# Fitting an antibody to a YCII-related domain from Cohnella

A binding site made largely of loops poses a mixed chemical problem. Hydrophobic side chains lie beside charged groups and exposed backbone, and a partner must cover the former without depriving the latter of hydrogen bonds. Here an antibody Fv faced such a site on a YCII-related domain-containing protein from Cohnella. Every structure and effect described was predicted, and none was measured.

Target sequence: MADFIVELPVLDASKAEKHLKAHIEFLDRLRESGVVLANGRFADGSGGLVIYRGESRESVQELVERDPFVANGVRSYIIREWLAKWGAGPSAARDLSGH

Starting antibody: VH: DVQLQESGPSLVKPSQTLSLTCSVTGDSITNSLWSWIRKFPGNRLEYMGYVFGNGRTFYNPSLKSRISITRDTSKNQYYLDLNSVTTEDTATYYCANMNVQYWGQGTLVTVSA VL: DIVLTQSPATLSVTPGNSVSLSCRASQSIEDFLHWYQQKSHESPRLLIKAASVRNSGIPSRFSGSGSGTDFTLSINSVETEDFGMYFCQQYWSLPRTFGGGTKLEIK

Structure prediction before any mutation:
């Protein structure tokens, strides 16, 4: 298992409202399963960031392409493998993360 | 750092296909989206389209079926083909990354008889 | 397509003075606007992203403001290296579109 930083830069924000609910539900399900460790929007409005845990880049890319924002051209993606060192802060309250 | 460089012919005859290559160094093209942009005489810029590293594309409707953007992941290159060119396609052609943050140096392509 | 109208087309300034460049969108684009500088014989350089966020390495004399339809690029105390073309670009919708540019030139 490896960790991946996935940036989701804005492609076509005019489509966001239509797909937002499905995008949120997609990420909620993956957070519940532990496949997504964290996600959020950048404060400057340039897009979002999602932290994936997966077997390979290819397996993470397949999941990312199923994100409703990616599949429908609202956002694009940039995938980088990340050799993370996890701190003890707020994420220490999660029963599956950073141990 | 990411670097992009355009290459191809500087002169193309009307009705022919304009074909350009963008060579990318410093990152893999499979992870992201890559664009073509052109600047006409008189400083008008036009976003032409993009290709994802997985091959998915967007083309500006103004170019309709004349444009094709493809990639070769083994060479870390992506390509522009513009069919049936006219003198109105004379421009400086740039390749650029997803956020249009990194630009190539540009290549002037003249379409004339 | 979203039209971006830049004004003025040309702006003449003495180095040391401050200027403001305008970009107006044909519909609301929120803050999904970039500003670029292009000097002669160079490729464009991203100055400001998301209407107001300076790109890495951009001098603090450049600032951006506005949202919706009206946007401003401000250059405080213009330096000789700042002369050239300035373009706004929207990324609210596809196709991405650019303004017609403002030429900043020495008075």
């Amino acid at each position: 298992m490896a960790d991946f930083i996935v940036e989701l830069p804005v492609l076509d924000a005019s489509k966001a409202e239509k797909h937002l609910k499905a995008h949120i539900e997609f990420l909620d399900r993956l957070r519940e399963s532990g496949v997504v460790l964290a996600n959020g929007r950048f404060a400057d409005g340039s897009g979002g960031l999602v932290i994936y845990r997966g077997e390979s880049r290819e397996s993470v890319q397949e999941l990312v392409e199923r994100d409703p924002f990616v599949a429908n051209g609202v956002r694009s993606y940039i995938i980088r493998e990340w050799l993370a060192k996890w701190g003890a802060g707020p994420s220490a309250a999660r029963d599956l993360s950073g141990h | 750092d990411v670097q992009l460089q355009e290459s191809g012919p500087s002169l193309v005859k009307p009705s022919q296909t304009l074909s350009l290559t963008c060579s990318v160094t410093g990152d893999s093209i499979t992870n992201s989206l890559w664009s073509w942009i052109r600047k006409f005489p008189g400083n008008r810029l036009e976003y032409m389209g993009y290709v994802f590293g997985n091959g998915r594309t967007f083309y500006n409707p103004s170019l309709k079926s004349r444009i094709s953007i493809t990639r070769d992941t083994s060479k870390n290159q992506y390509y522009l083909d513009l069919n049936s060119v006219t003198t109105e396609d004379t421009a400086t052609y740039y390749c650029a990354n997803m956020n249009v943050q990194y630009w190539g140096q540009g290549t002037l392509v003249t379409v004339s008889a | 397509d979203i039209v971006l109208t830049q004004s003025p087309a040309t702006l003449s300034v003495t180095p040391g003075n401050s200027v403001s460049l305008s970009c107006r969108a044909s519909q609301s684009i929120e803050d999904f606007l970039h500003w670029y500088q292009q000097k002669s014989h160079e490729s464009p350089r991203l100055l400001i992203k998301a209407a107001s966020v300076r790109n890495s390495g951009i001098p603090s004399r450049f600032s951006g403001s506005g949202s919706g339809t009206d946007f401003t690029l401000s250059i405080n105390s213009v330096e000789t290296e700042d002369f050239g073309m300035y373009f706004c670009q929207q990324y609210w919708s596809l196709p991405r579109t650019f303004g017609g540019g403002t030429k900043l030139e020495i008075k």

Numbering runs sequentially along each chain and follows no antibody scheme. Each variant was compared with its parent, the best design up to that point.

In the starting model, heavy-chain Leu33, Tyr50 and Met98 gathered around target Leu11, while light-chain Phe32 and Tyr91 lay against target Val10. Light-chain Arg96 hydrogen-bonded to the backbone of that valine, and light-chain Trp92 paired its backbone with that of target Ala13 and Ser14.

## Heavy-chain S32F

Incorporating heavy-chain S32F was predicted to leave affinity about unchanged. In CDR-H1, the serine had only grazed target Tyr77 and Ile78, whereas phenylalanine rested against Ile78. Heavy-chain Asp27 also gained a salt bridge to target Arg80, and heavy-chain Asn99 reached target Pro9. The added contacts brought no evident benefit, and the parent was kept.

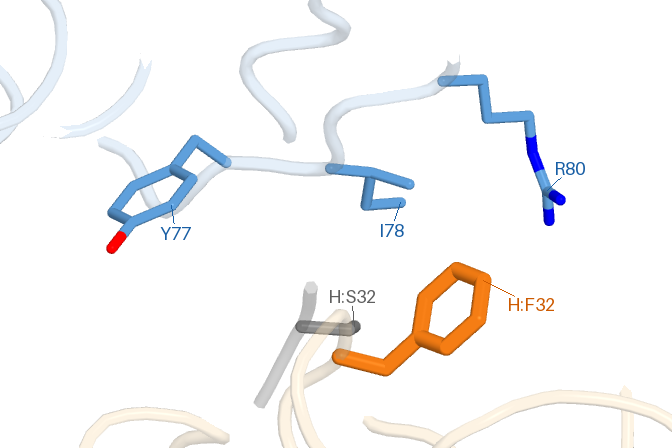
Heavy-chain S32F, with the old side chain in gray, the new one in orange, and target Tyr77, Ile78 and Arg80 in blue. Each close-up shows one of several predicted models, with close polar atoms joined by dashes; the description keeps to bonds found in a majority of the models.

## Light-chain F32W/L94H/R96L

The predicted affinity of the light-chain F32W/L94H/R96L variant sank far below the parent's. Phe32 in CDR-L1 had covered target Val10 and Ala13. In CDR-L3, Leu94 had brushed target Leu11 and Asp12, and Arg96 had bonded to the target backbone. No reliable pose emerged for the variant. A leucine side chain cannot replace arginine's hydrogen bond, which may have mattered, but the three effects could not be separated.

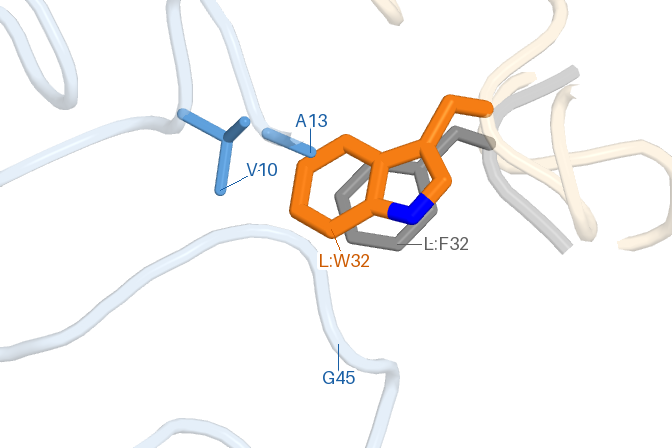
Light-chain F32W beside target Val10, Ala13 and Gly45.

## Heavy-chain M98S with light-chain F32L/L94I

If tested, heavy-chain M98S with light-chain F32L/L94I was expected to come out behind the parent. Met98 in CDR-H3 had spanned target Pro9, Leu11 and Ser76, while the light-chain pair met the target between Val10 and Ala13. The variant could not be placed with confidence. Shortening the methionine and removing an aromatic ring plausibly left hydrophobic surface uncovered.

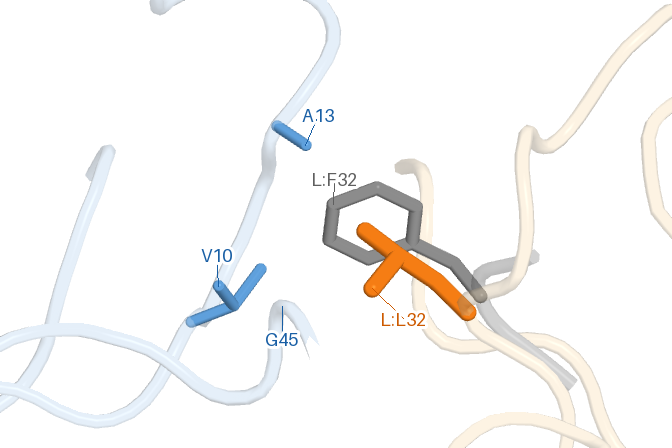
Light-chain F32L with target Val10, Ala13 and Gly45.

## Heavy-chain L33F with light-chain Y91F

For heavy-chain L33F with light-chain Y91F, the prediction was that it bound the target far worse. Leu33 in CDR-H1 had touched target Leu11, and Tyr91 in CDR-L3 had touched target Val10. Without a dependable model of the new complex, crowding by the larger heavy-chain residue and loss of the light-chain hydroxyl both remained possible causes.

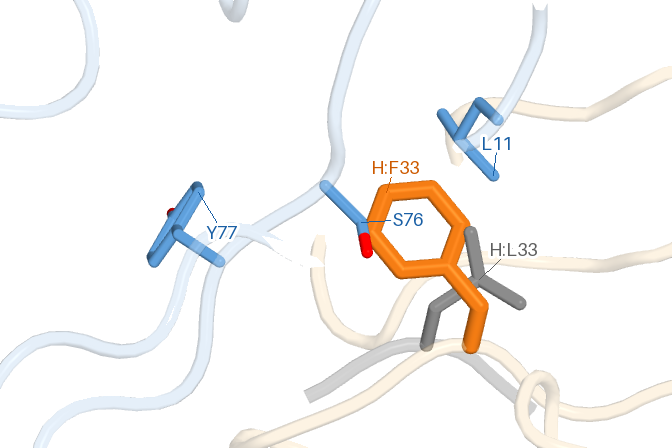
Heavy-chain L33F near target Leu11, Ser76 and Tyr77.

## Heavy-chain M98G with light-chain F32Y/Y91D

The form carrying heavy-chain M98G and light-chain F32Y/Y91D was predicted to grip the target far less tightly. All three original residues had contacted the nonpolar stretch from target Pro9 to Leu11, and no convincing arrangement replaced theirs. Glycine removed a side chain and aspartate put a charge where a ring had met valine. Either could have been costly, and the result said little about the accompanying tyrosine.

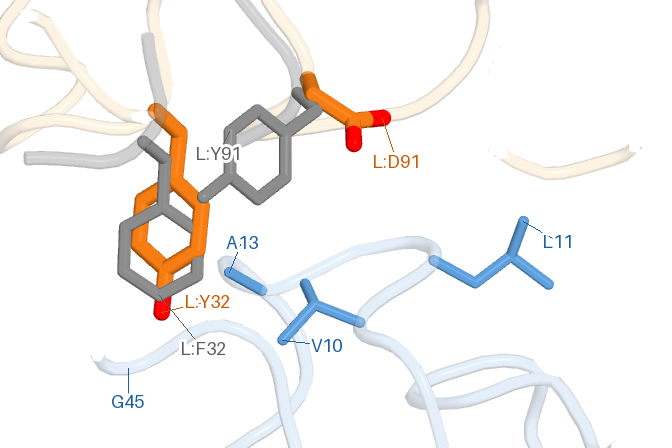
Light-chain F32Y/Y91D with target Val10, Leu11, Ala13 and Gly45.

## Heavy-chain N31P

When N31P was put into the heavy chain, computed affinity held. This CDR-H1 position exchanged a hydrogen bond to target Arg57 for packing against target Gln61 and Tyr77, and heavy-chain Asn54 lost its bond to target Glu65. The new packing may have offset the polar losses. The swap was not retained.

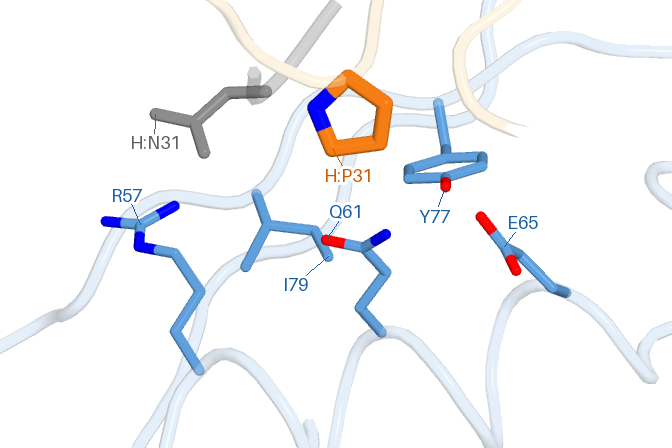
Heavy-chain N31P among target Arg57, Gln61, Glu65, Tyr77 and Ile79.

## Heavy-chain R56M

Incorporating heavy-chain R56M was predicted to reduce affinity. Arg56 in CDR-H2 had hydrogen-bonded to the backbone of target Val70, and the variant's placement was uncertain. Methionine keeps much of arginine's length but has neither its charge nor its donor groups, suggesting that one of these mattered in this parent.

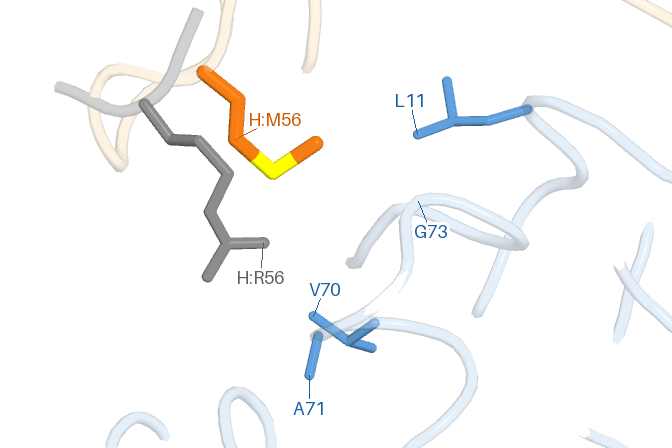
Heavy-chain R56M near target Leu11, Val70, Ala71 and Gly73.

## Light-chain Y91D/L94E/R96G

The modelled affinity of the light-chain Y91D/L94E/R96G variant fell far below the parent's. These CDR-L3 residues had faced target Val10, Leu11 and Asp12, and their replacements yielded no trustworthy pose. The swaps removed a packing ring and a hydrogen-bond donor while adding acids near a target aspartate, so both lost contacts and repulsion could have contributed.

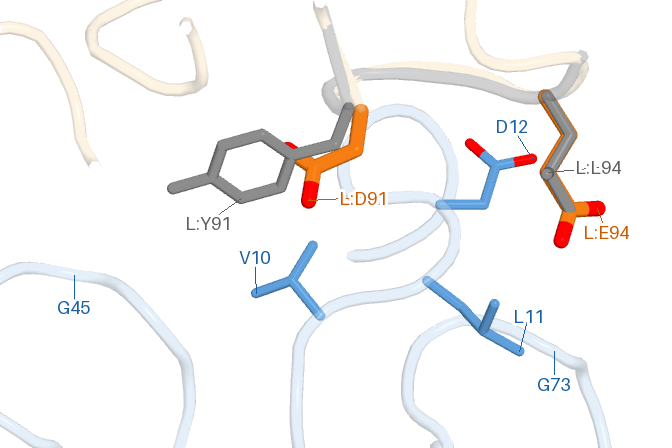
Light-chain Y91D/L94E, with the variant laid onto the parent's pose, beside target Val10, Leu11, Asp12, Gly45 and Gly73.

## Light-chain A50I

In a test, light-chain A50I would be expected to trail the parent. Ala50 in CDR-L2 had made only glancing contact with target Asp44, and the isoleucine variant had no well-defined binding geometry. The space beside that acid may have been too tight or too polar for a branched hydrocarbon.

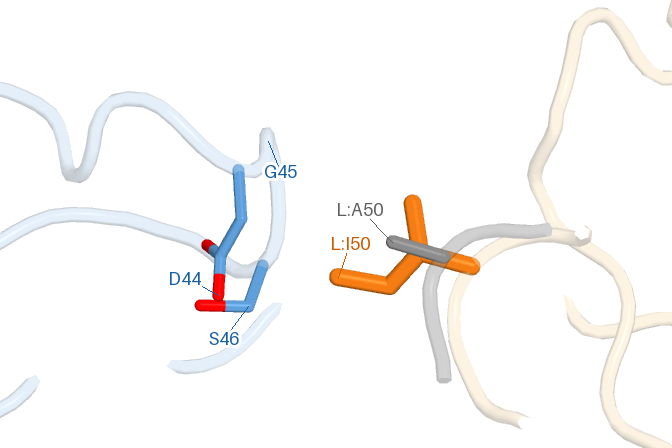
Light-chain A50I beside target Asp44, Gly45 and Ser46.

## Heavy-chain L33D

The verdict on heavy-chain L33D was that, as modelled, it bound the target better. Leucine had leaned on target Leu11, whereas aspartate hydrogen-bonded to target Ser76. A short carboxylate is a good acceptor, and this pairing probably contributed to the gain.

The surroundings shifted too. Heavy-chain Phe52 moved from target Ser76 to Leu11, heavy-chain Asn31 met target Arg80, and light-chain Lys49 met target Asp44. Heavy-chain Tyr50 left target Leu11, and heavy-chain Asn54 lost its bond to target Glu65. This variant became the parent.

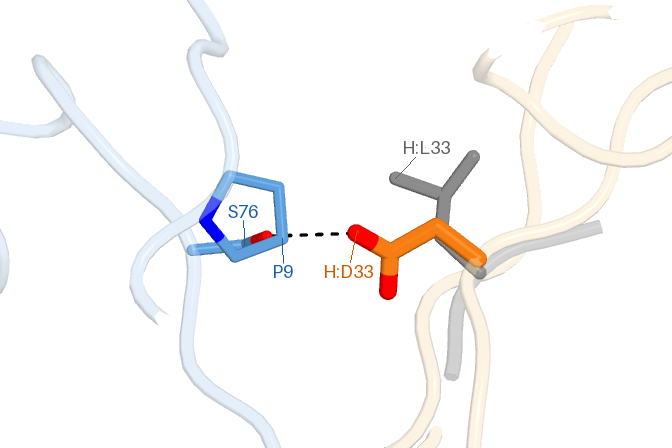
Heavy-chain L33D, with the old binder laid onto the new pose, near target Pro9 and Ser76.

## Heavy-chain F52M with light-chain F32Y

The form with heavy-chain F52M and light-chain F32Y was predicted to grip about as tightly as its parent. The flexible methionine reached target Ser76 as well as Leu11, and tyrosine preserved the ring's contacts with target Val10 and Ala13. Heavy-chain Tyr50 regained target Leu11 as heavy-chain Met98 lost it. Packing seemed merely redistributed, and the parent stayed.

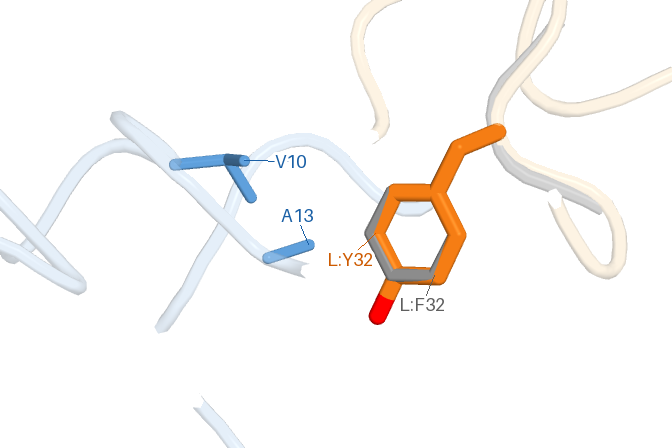
Light-chain F32Y against target Val10 and Ala13.

## Heavy-chain R56K with light-chain V53Y

When heavy-chain R56K and light-chain V53Y were introduced, predicted affinity rose. Heavy-chain Arg56 had no persistent target contact in this parent, and lysine found none. In CDR-L2, valine had touched target Asp44; tyrosine kept that contact, extended over target Ala43 and hydrogen-bonded to its backbone. The tyrosine's reach and hydroxyl offered the more visible explanation, although neither swap was tried alone. Both were carried forward.

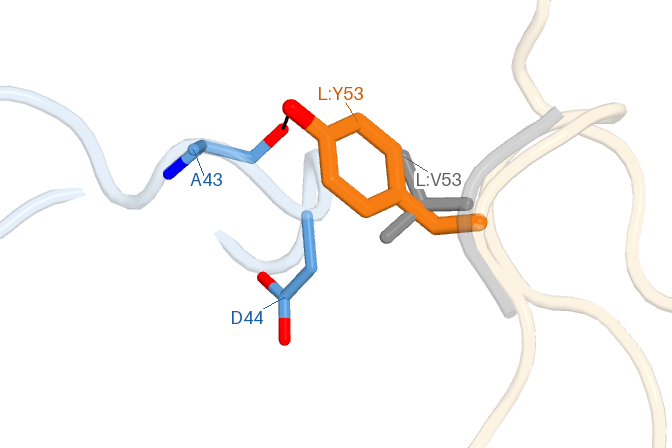
Light-chain V53Y with target Ala43 and Asp44.

## Heavy-chain D33L/Q101A

Incorporating heavy-chain D33L/Q101A lowered the computed affinity. The restored leucine gave up the hydrogen bond to target Ser76 and only skimmed that residue and Leu11. Position 101 in CDR-H3 made no lasting target contact in either form. Heavy-chain Phe52 lost target Leu11, although light-chain Arg96 gained a bond to that residue's backbone. Loss of the aspartate was the likelier cause, but Q101A could not be excluded.

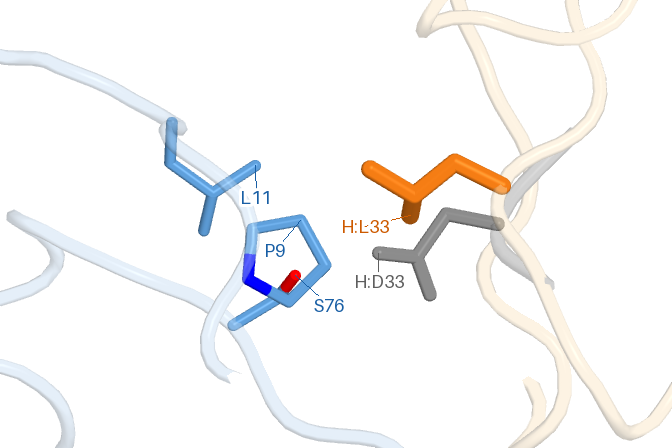
Heavy-chain D33L beside target Pro9, Leu11 and Ser76.

## Heavy-chain S32D with light-chain A50L/Y53L

With heavy-chain S32D and light-chain A50L/Y53L, predicted affinity dropped far below the parent's. The serine had lightly touched target Ile78, the alanine had bordered target Asp44 and Gly45, and the tyrosine had bonded to target Ala43. No credible complex was obtained. Possible penalties included the lost bond, a charge beside isoleucine and, as with A50I, extra bulk at light-chain position 50.

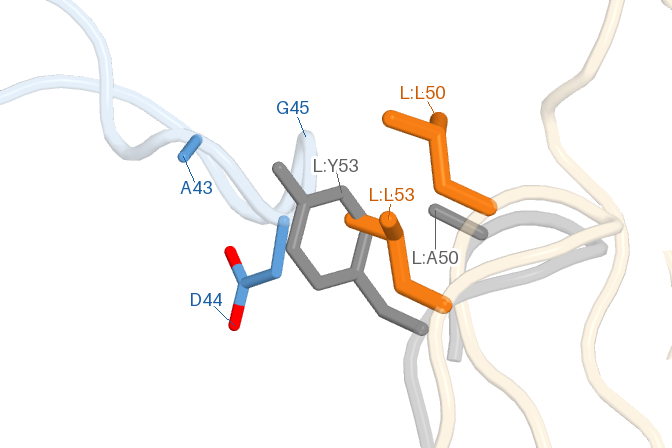
Light-chain A50L/Y53L near target Ala43, Asp44 and Gly45.

## Heavy-chain F52M/F58Y with light-chain F32Y

If tested, heavy-chain F52M/F58Y with light-chain F32Y was expected to come out ahead of the parent. In CDR-H2, position 52 shifted its packing from target Leu11 to Ser76, while position 58 had no stable target contact before or after. Light-chain Tyr32 covered target Val10 and Ala13 as phenylalanine had.

These contacts did not explain the gain. F52M/F32Y had been neutral earlier, but in a different parent, so the credit could not simply go to F58Y. All three swaps were kept.

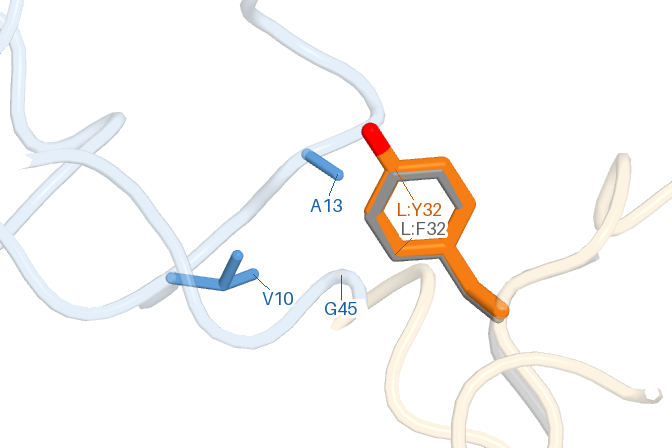
Light-chain F32Y beside target Val10, Ala13 and Gly45.

## Heavy-chain D33L

The heavy-chain D33L form was predicted to grip the target less tightly. Leucine lay against target Ser76 without hydrogen-bonding to it, and heavy-chain Met52 lost its contact with the same serine. Made alone, this reversal showed the preference for aspartate directly and suggested that the serine was better served by a polar partner than by packing.

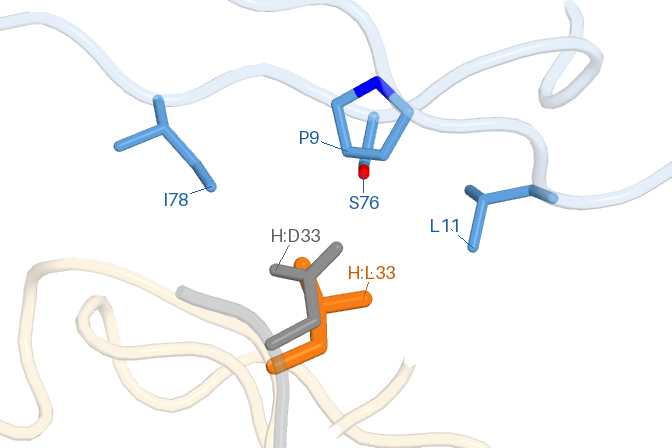
Heavy-chain D33L with target Pro9, Leu11, Ser76 and Ile78.

## Heavy-chain N99E with light-chain W92Y

When heavy-chain N99E and light-chain W92Y went into the binder, modelled affinity stayed about level. In CDR-H3, glutamate just reached target Pro9, where asparagine had made no consistent contact. In CDR-L3, tyrosine preserved tryptophan's packing and backbone hydrogen bonds with target Ala13 and Ser14. Such bonds need no particular side chain, which probably explained the tolerance. The parent was retained.

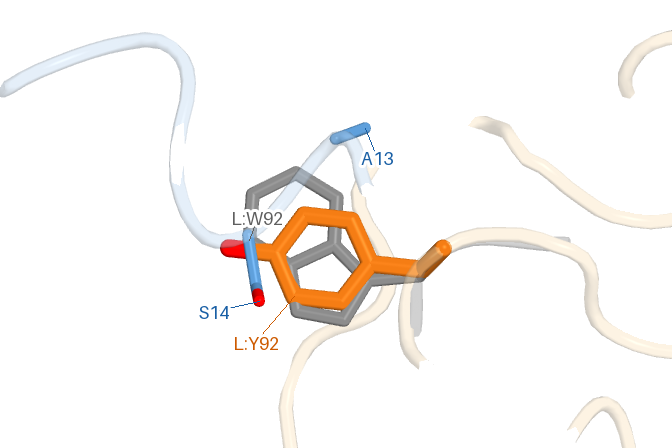
Light-chain W92Y against target Ala13 and Ser14.

## The resulting antibody

The best design carried heavy-chain L33D/F52M/R56K/F58Y and light-chain F32Y/V53Y. It was predicted to bind far better than the starting antibody, although confidence in its modelled interface was only moderate.

Final sequence: VH: DVQLQESGPSLVKPSQTLSLTCSVTGDSITNSDWSWIRKFPGNRLEYMGYVMGNGKTYYNPSLKSRISITRDTSKNQYYLDLNSVTTEDTATYYCANMNVQYWGQGTLVTVSA VL: DIVLTQSPATLSVTPGNSVSLSCRASQSIEDYLHWYQQKSHESPRLLIKAASYRNSGIPSRFSGSGSGTDFTLSINSVETEDFGMYFCQQYWSLPRTFGGGTKLEIK

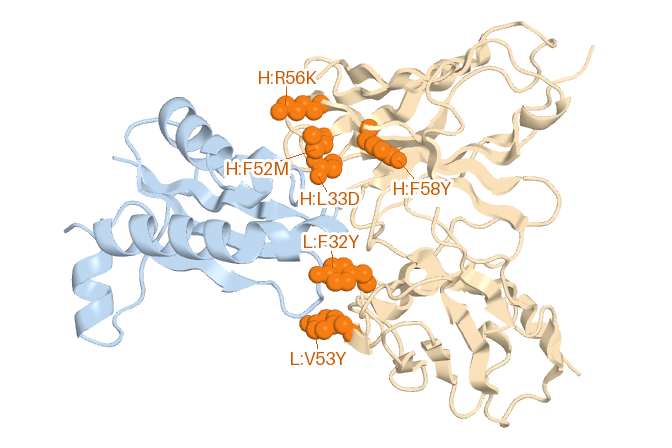
The whole final complex, with the target in pale blue, the binder in pale orange and side chains that differ from the start as orange spheres.

## What the target asked of a binder

The predictions favored aromatic cover for the target's nonpolar residues, with hydrogen-bonding groups alongside. In the final model, light-chain Tyr32 and Tyr91 covered target Val10, and Tyr91 also bonded to the backbone of target Gly45. Light-chain Arg96 held the backbone of target Val10, while heavy-chain Tyr50 and light-chain Leu94 met target Leu11. Either phenylalanine or tyrosine served at light-chain position 32, and either tryptophan or tyrosine at position 92.

The best-isolated preference was for aspartate over leucine at heavy-chain position 33, facing target Ser76, with heavy-chain Met52 packing nearby. Tyrosine at light-chain position 53 appeared to suit target Ala43 and Asp44, though its evidence came from combined swaps and its hydrogen bond was absent from the final model. Light-chain framework Lys49 supplied a salt bridge to that aspartate.

The predictions disfavored a bulky aliphatic residue at light-chain position 50 and, in the starting antibody, methionine in place of heavy-chain Arg56. They also went against every combination that shortened heavy-chain Met98 or replaced light-chain Tyr91 or Arg96, including those that brought acids into CDR-L3.